# Fitting a helical minibinder to a bacterial iron chaperone

The site on this iron chaperone from Bifidobacterium tsurumiense posed a problem of mixed chemistry. Aromatic and aliphatic side chains on its strands lay beside polar residues and glycine-containing loops. Covering nonpolar surface can favor binding, but burying a polar group without a partner costs energy.

Target sequence: MTENAVDAKLIEEYIAEQPEERQAILRKVHETIDAAIGQYTATMAYGMPTYRGRRNIIHFASQKHLLGIYPGSQAIVQFAEELKPYKTSKGAIQFPFDKPIPYELIGRIAKWGYGQQS

Starting binder, 68 residues: NQQVQEAQALFSRFEQDPENQELYEDGMIYVDFVAMQPTITREQRERLQRYYQQFLALDRRQRRRRRR

The binder's second helix made most of the contacts, with help from the first and third. Every substitution below was in the binder, and each variant was built from the running best and compared with it. All structures and outcomes are model predictions, and none was checked by experiment.

## Asp26Gly + Asp32Leu

Asp26 hydrogen-bonded to target Tyr46 and Asn56, while Asp32 bonded to target Ser89 and touched Ala92. Replacing them with glycine and leucine made predicted affinity much lower. The model could not place this variant reliably. Losing both carboxylates probably removed polar anchors, and glycine may also have weakened the helix.

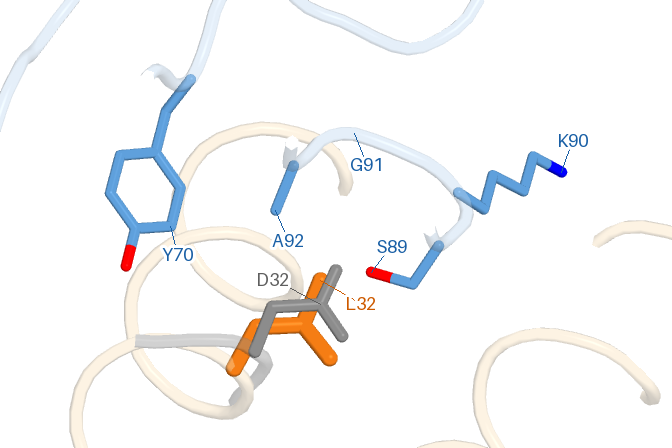
Asp32Leu near target Ser89, Lys90 and Ala92, with the old side chain gray, the new one orange and target residues blue, as in all close-ups. Throughout, dashed lines are the polar contacts of just the one model drawn; a bond that most other predictions lack is treated as absent in the text.

## Phe33Tyr + Met36Leu

Phe33 lay against target Met48, Ala61 and Tyr70, with its backbone bonded to Gln63. Met36 touched target Gln63, Leu66 and Gln94. Predicted affinity increased, and this variant became the running best.

Tyr33 kept the old contacts and also leaned on target Gln63, while Leu36 no longer reached Gln94. A ring with a polar tip may have suited this partly polar patch, though either substitution could have supplied the gain.

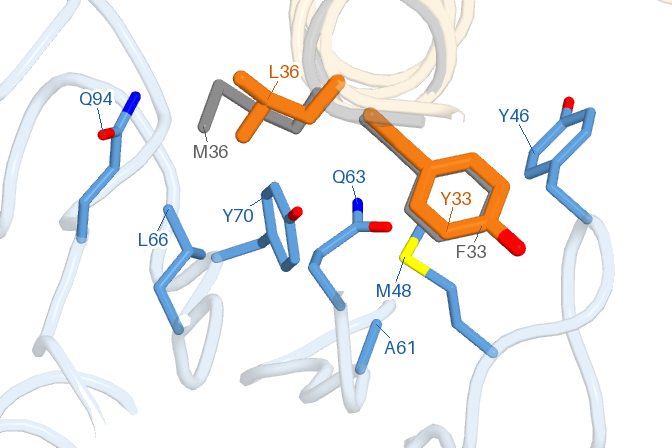
Phe33Tyr + Met36Leu among target Met48, Ala61, Gln63, Leu66 and Tyr70.

## Glu25Leu + Ile29Thr

Glu25 hydrogen-bonded to target Ser73, including its backbone, and Ile29 rested on target Tyr70. The variant ranked worse, and its docking was uncertain. Leucine could not reproduce the carboxylate's bonds, and threonine offered the ring less nonpolar surface, so both may have contributed.

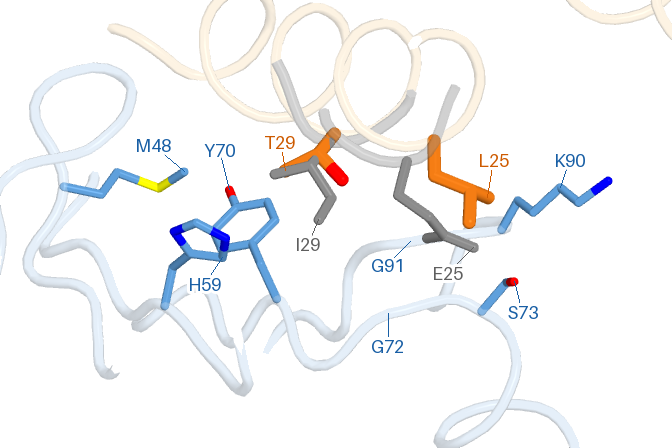
Glu25Leu + Ile29Thr near target Tyr70 and Ser73.

## Glu22Arg + Tyr33Gln

Glu22 formed a salt bridge with target Arg52, and Tyr33 covered the patch around target Met48 and Tyr70. Predicted affinity decreased sharply, with no dependable binding geometry. The likely costs were placing a positive charge near an arginine and exchanging a broad ring for a flexible amide.

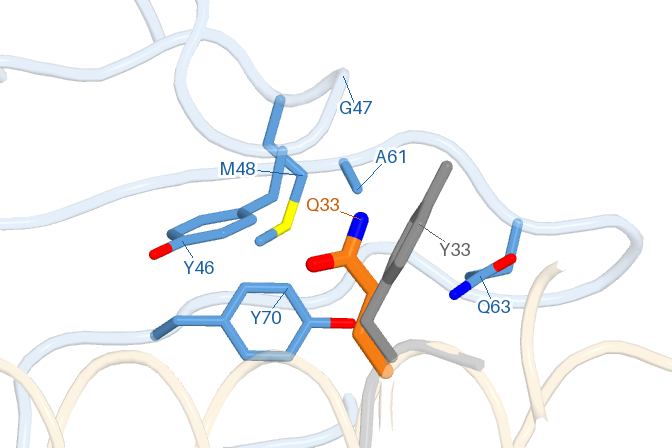
Tyr33Gln near target Met48, Ala61 and Tyr70, with the variant overlaid on the earlier design's pose.

## Glu25Ser + Ile29His + Leu36Asn

These substitutions replaced the glutamate bonded to target Ser73, the isoleucine on target Tyr70 and the leucine against target Gln63 and Leu66. Together they were predicted to be strongly deleterious, and the binder's placement was unresolved. Serine may have been too short, while histidine and asparagine brought polar groups to formerly hydrophobic contacts.

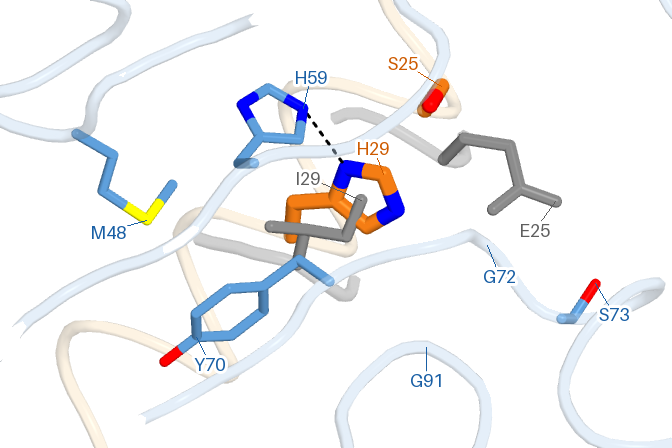
Glu25Ser and Ile29His beside target His59, Tyr70 and Ser73.

## Glu22Asp + Ile29Pro + Leu56Gln

Glu22 paired with target Arg52, Ile29 met target Tyr70, and Leu56 on the third helix touched target Lys90. This combination ranked far worse and gave no trustworthy complex. Proline was the obvious suspect, since it lacks a backbone NH and could have distorted the main binding helix, but its effect was not isolated.

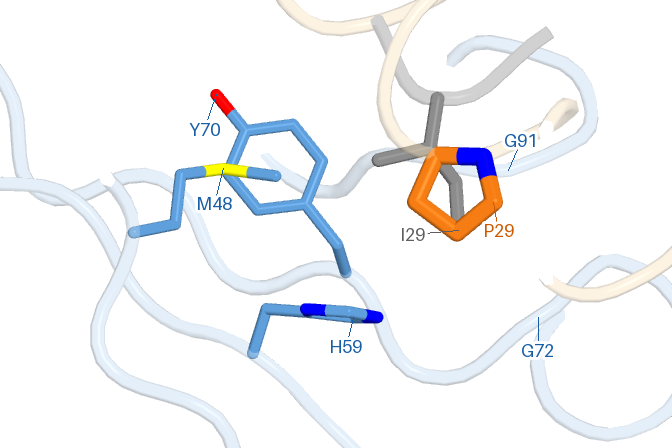
Ile29Pro near target His59 and Tyr70.

## Leu10Phe + Asp26Asn + Tyr33Ser

Leu10 and Asp26 both contacted target Tyr46, the latter through a hydrogen bond, while Tyr33 lay over target Met48, Ala61 and Tyr70. Predicted affinity was much lower. No clear arrangement emerged, but serine would probably have left much of that patch uncovered. The changes around target Tyr46 may have added to the loss.

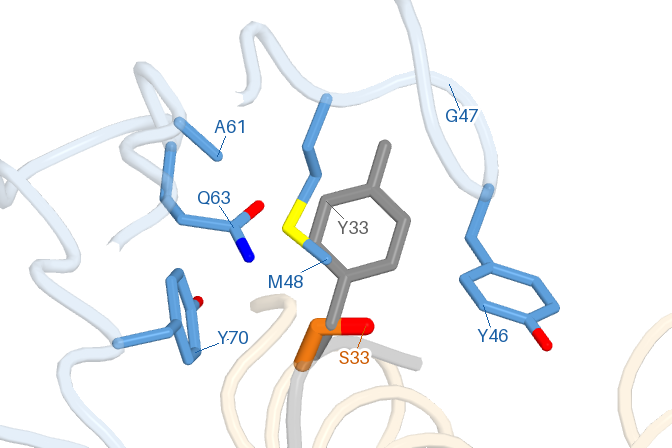
Tyr33Ser near target Met48, Ala61 and Tyr70, shown by superimposing the variant on the earlier design's pose.

## Glu25Asp + Met28Val

Glu25 was bonded to target Ser73, and Met28 lay along target Lys90. With both side chains shortened, predicted affinity increased greatly, and the variant took over as the running best.

Asp25 preserved the bonds to target Ser73 and added contact with Gly72, while Val28 still met target Lys90. Binder Gln21 and Tyr24 now reached target Ser73, and binder Tyr52 touched target Ser89. Shorter, less flexible side chains plausibly let the helix sit more snugly, although their separate contributions remained unknown.

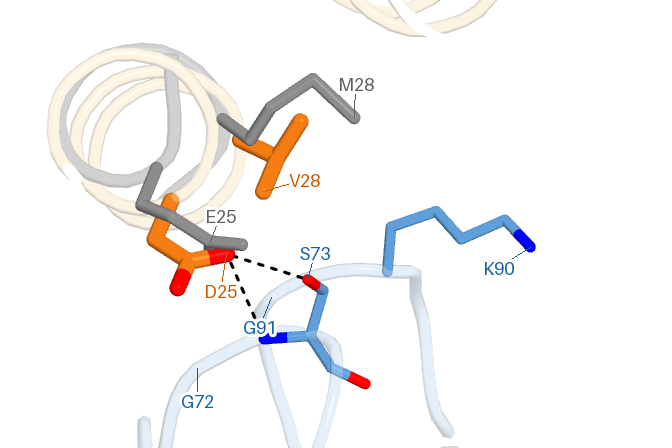
Glu25Asp + Met28Val beside target Gly72, Ser73 and Lys90.

## Glu6Ile + Ile29Arg + Tyr52Trp

Glu6 only grazed target Tyr46, and Ile29 now sat against target His59, Tyr70 and Gly91. Tyr52 touched target Ser89 and Lys90, bonding to the lysine's backbone. The variant ranked far worse.

Ile6 made contact with target Tyr46, and Arg29 bonded to target His59 and the backbones of Asn56, Ile57 and Pro71. However, Trp52 lost the backbone bond, and binder Gln21 and Tyr24 left target Ser73. The new bonds may not have repaid the cost of burying a long, charged side chain and disturbing nearby contacts.

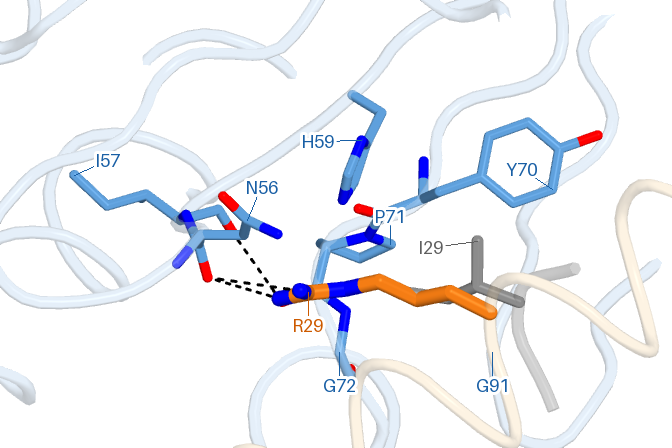
Ile29Arg among target Asn56, Ile57, His59, Tyr70 and Pro71.

## Asp25Leu + Tyr30Phe

Asp25 engaged target Gly72 and Ser73, while Tyr30 rested against target Tyr46. Predicted affinity fell steeply.

Phe30 kept its contact, but Leu25 scarcely reached target Ser73. The binder shifted, and its Gln21 and Tyr24 also lost that serine. This suggested that the carboxylate had helped hold the helix in position.

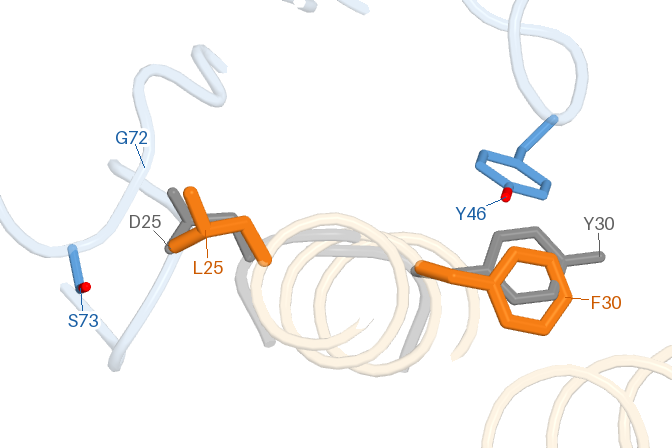
Asp25Leu + Tyr30Phe with target Tyr46, Gly72 and Ser73.

## Val28Thr + Ile29Asn

Val28 touched target Lys90, and Ile29 lay against target His59, Tyr70 and Gly91. Making both polar was predicted to be highly deleterious, and left the docking in doubt. The sizes changed little, so the likelier cost was removing water from polar groups that found no suitable partners.

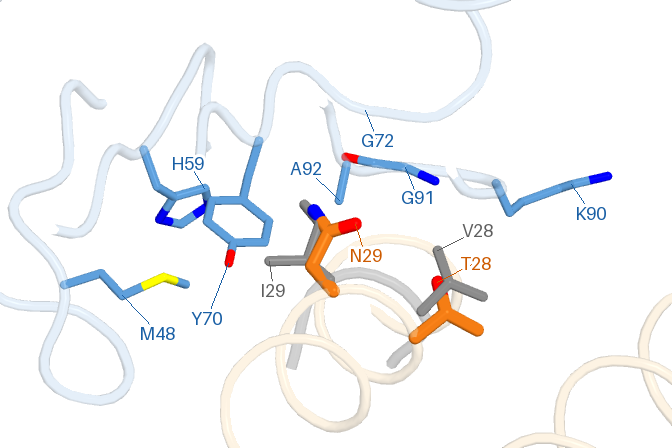
Val28Thr + Ile29Asn near target His59, Tyr70 and Lys90.

## Glu6Arg + Gln21Asn + Asp32Glu

Glu6 was at the fringe of target Tyr46, Gln21 bonded to target Ser73, and Asp32 bonded to target Ser89 while touching Ala92. Predicted affinity was higher, making this the running best.

Arg6 lay against target Tyr46, and Asn21 kept its bond while adding contact with target Gln74. Glu32 retained target Ser89 and also bonded to the backbone of Lys90, Gly91 and Ala92. Its extra methylene probably brought the carboxylate within reach of the loop's NH groups. The trio came out ahead even though binder Leu36 lost target Leu66 and binder Tyr52 lost its backbone bond to target Lys90.

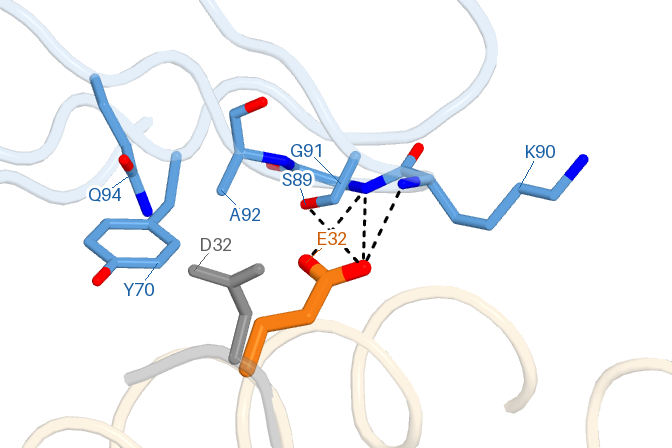
Asp32Glu at the target loop containing Ser89, Lys90, Gly91 and Ala92.

## Tyr24Phe + Tyr30Phe + Tyr33Val

Tyr24 touched target Ser73, Tyr30 touched target Tyr46, and Tyr33 spanned target Met48, Ala61, Gln63 and Tyr70. The variant ranked worse.

Phe24 contacted target Lys90 instead, and Phe30 stayed on target Tyr46. Val33 kept target Met48 and Tyr70 but lost Ala61, and binder Gln37 lost a bond to target Gln63. Although the Val33 backbone bonded to that glutamine, its side chain was probably too small to replace the ring.

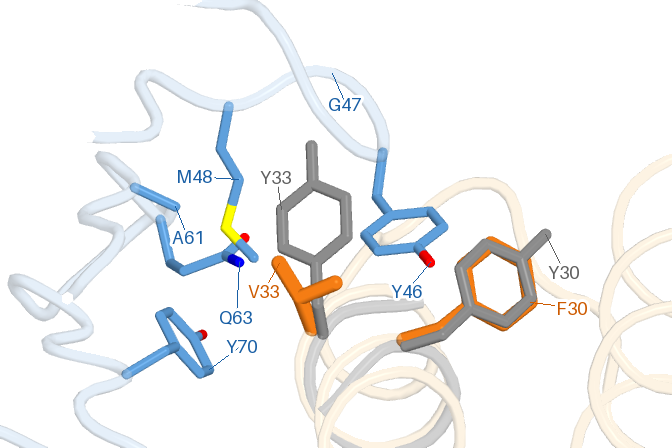
Tyr30Phe and Tyr33Val near target Tyr46, Met48, Ala61 and Tyr70.

## Asp25His + Tyr33Phe

Asp25 was bonded to target Ser73, and Tyr33 extended across the strands to target Gln63. Predicted affinity decreased substantially.

His25 bonded to the backbone of target Asn56 instead of Ser73, binder Asn21 and Tyr24 lost contacts nearby, and Phe33 no longer touched target Gln63. Since phenylalanine had worked as a contact in the starting design, losing the aspartate seemed the likelier main cause.

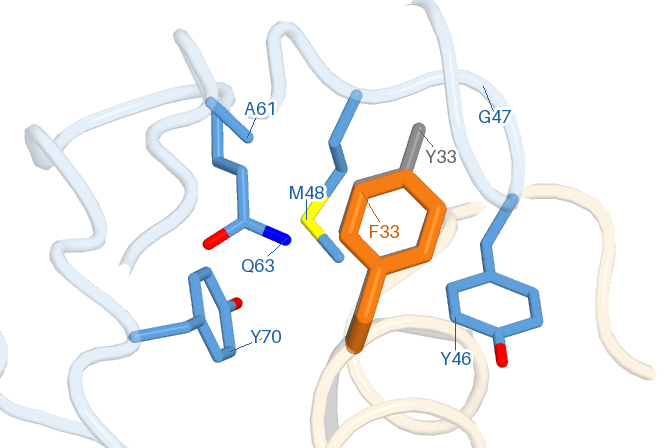
Tyr33Phe beside target Met48, Ala61, Gln63 and Tyr70.

## Pro38Asp + Arg67Ala

Pro38 and Arg67 lay in binder loops, neither making lasting contact with the target. The pair was predicted to be neutral, so the running best was retained.

Asp38 formed a salt bridge with target Lys64, Ala67 stayed clear, and binder Gln37 lost its bond to target Gln63. That loss, or competition from water at the rim, may have offset the new ion pair.

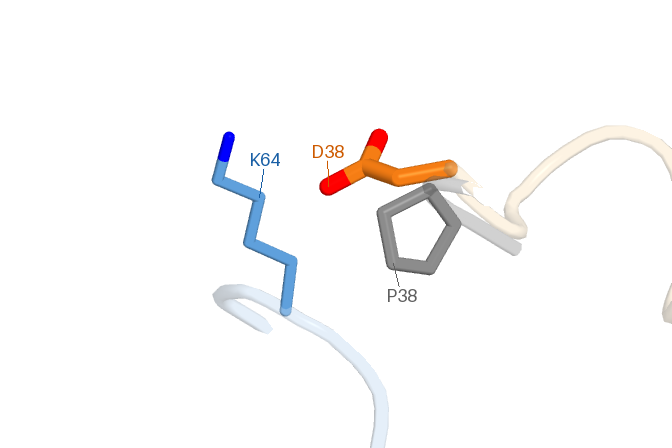
Pro38Asp beside target Lys64.

## Ile29Thr + Glu32Met

Ile29 contacted target His59, Tyr70 and Gly91, while Glu32 bonded along the target loop from Ser89 to Ala92. Predicted affinity was far lower.

Thr29 kept only target Tyr70. Met32 still touched target Ser89 and Ala92 but made none of the hydrogen bonds. Each position apparently received the kind of chemistry better suited to the other.

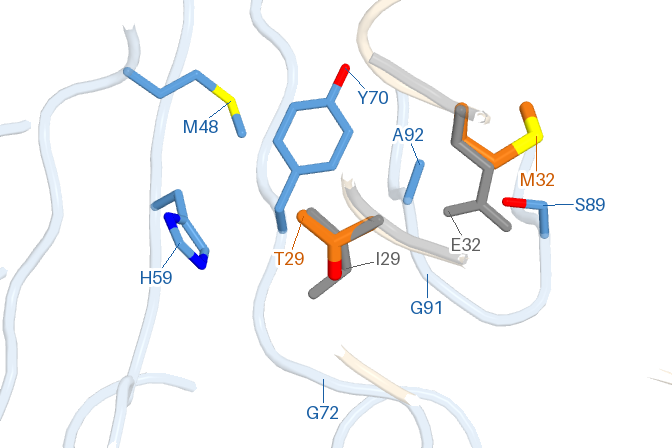
Ile29Thr + Glu32Met near target His59, Tyr70, Ser89 and Ala92.

## What the predictions favored

The best design overall carried Glu6Arg + Gln21Asn + Glu25Asp + Met28Val + Asp32Glu + Phe33Tyr + Met36Leu. It ranked far better than the start, with a confidently modelled interface.

Final binder: NQQVQRAQALFSRFEQDPENNELYDDGVIYVEYVALQPTITREQRERLQRYYQQFLALDRRQRRRRRR

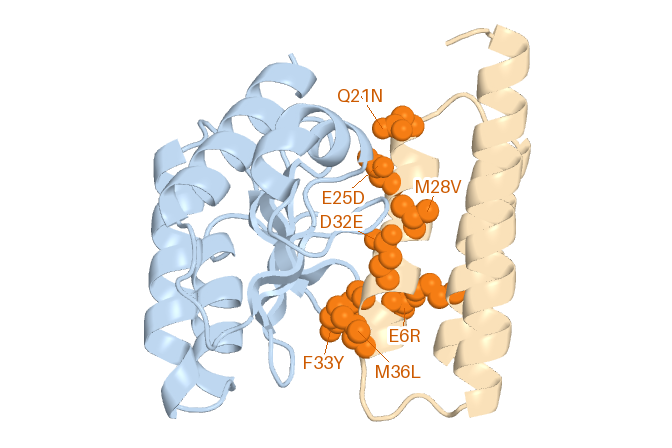
The final complex, with the target pale blue, the binder pale orange and side chains that differ from the start shown as orange spheres.

The predictions favored a helix with a hydrophobic center flanked by carboxylates, though no substitution was tried alone. At the center, binder Ile29 supplied branched hydrocarbon against target His59 and Tyr70, and Tyr33 supplied a ring over target Met48, Ala61 and Tyr70. On either side, the short Asp25 engaged target Ser73 and the longer Glu32 reached the backbone of the target's Ser89 loop.

Support came from binder Val28 and Leu56 against target Lys90, and from Arg6, Asp26 and Tyr30 around target Tyr46. Binder Asn21 and Tyr24 met target Ser73, while Leu36 and Gln37 met target Gln63.

The predictions argued for avoiding polar residues, arginine or proline at binder position 29, non-aromatic residues at 33, and loss of the carboxylate at 25 or 32. They favored preserving these contacts together over adding hydrogen bonds or salt bridges at the expense of the existing fit.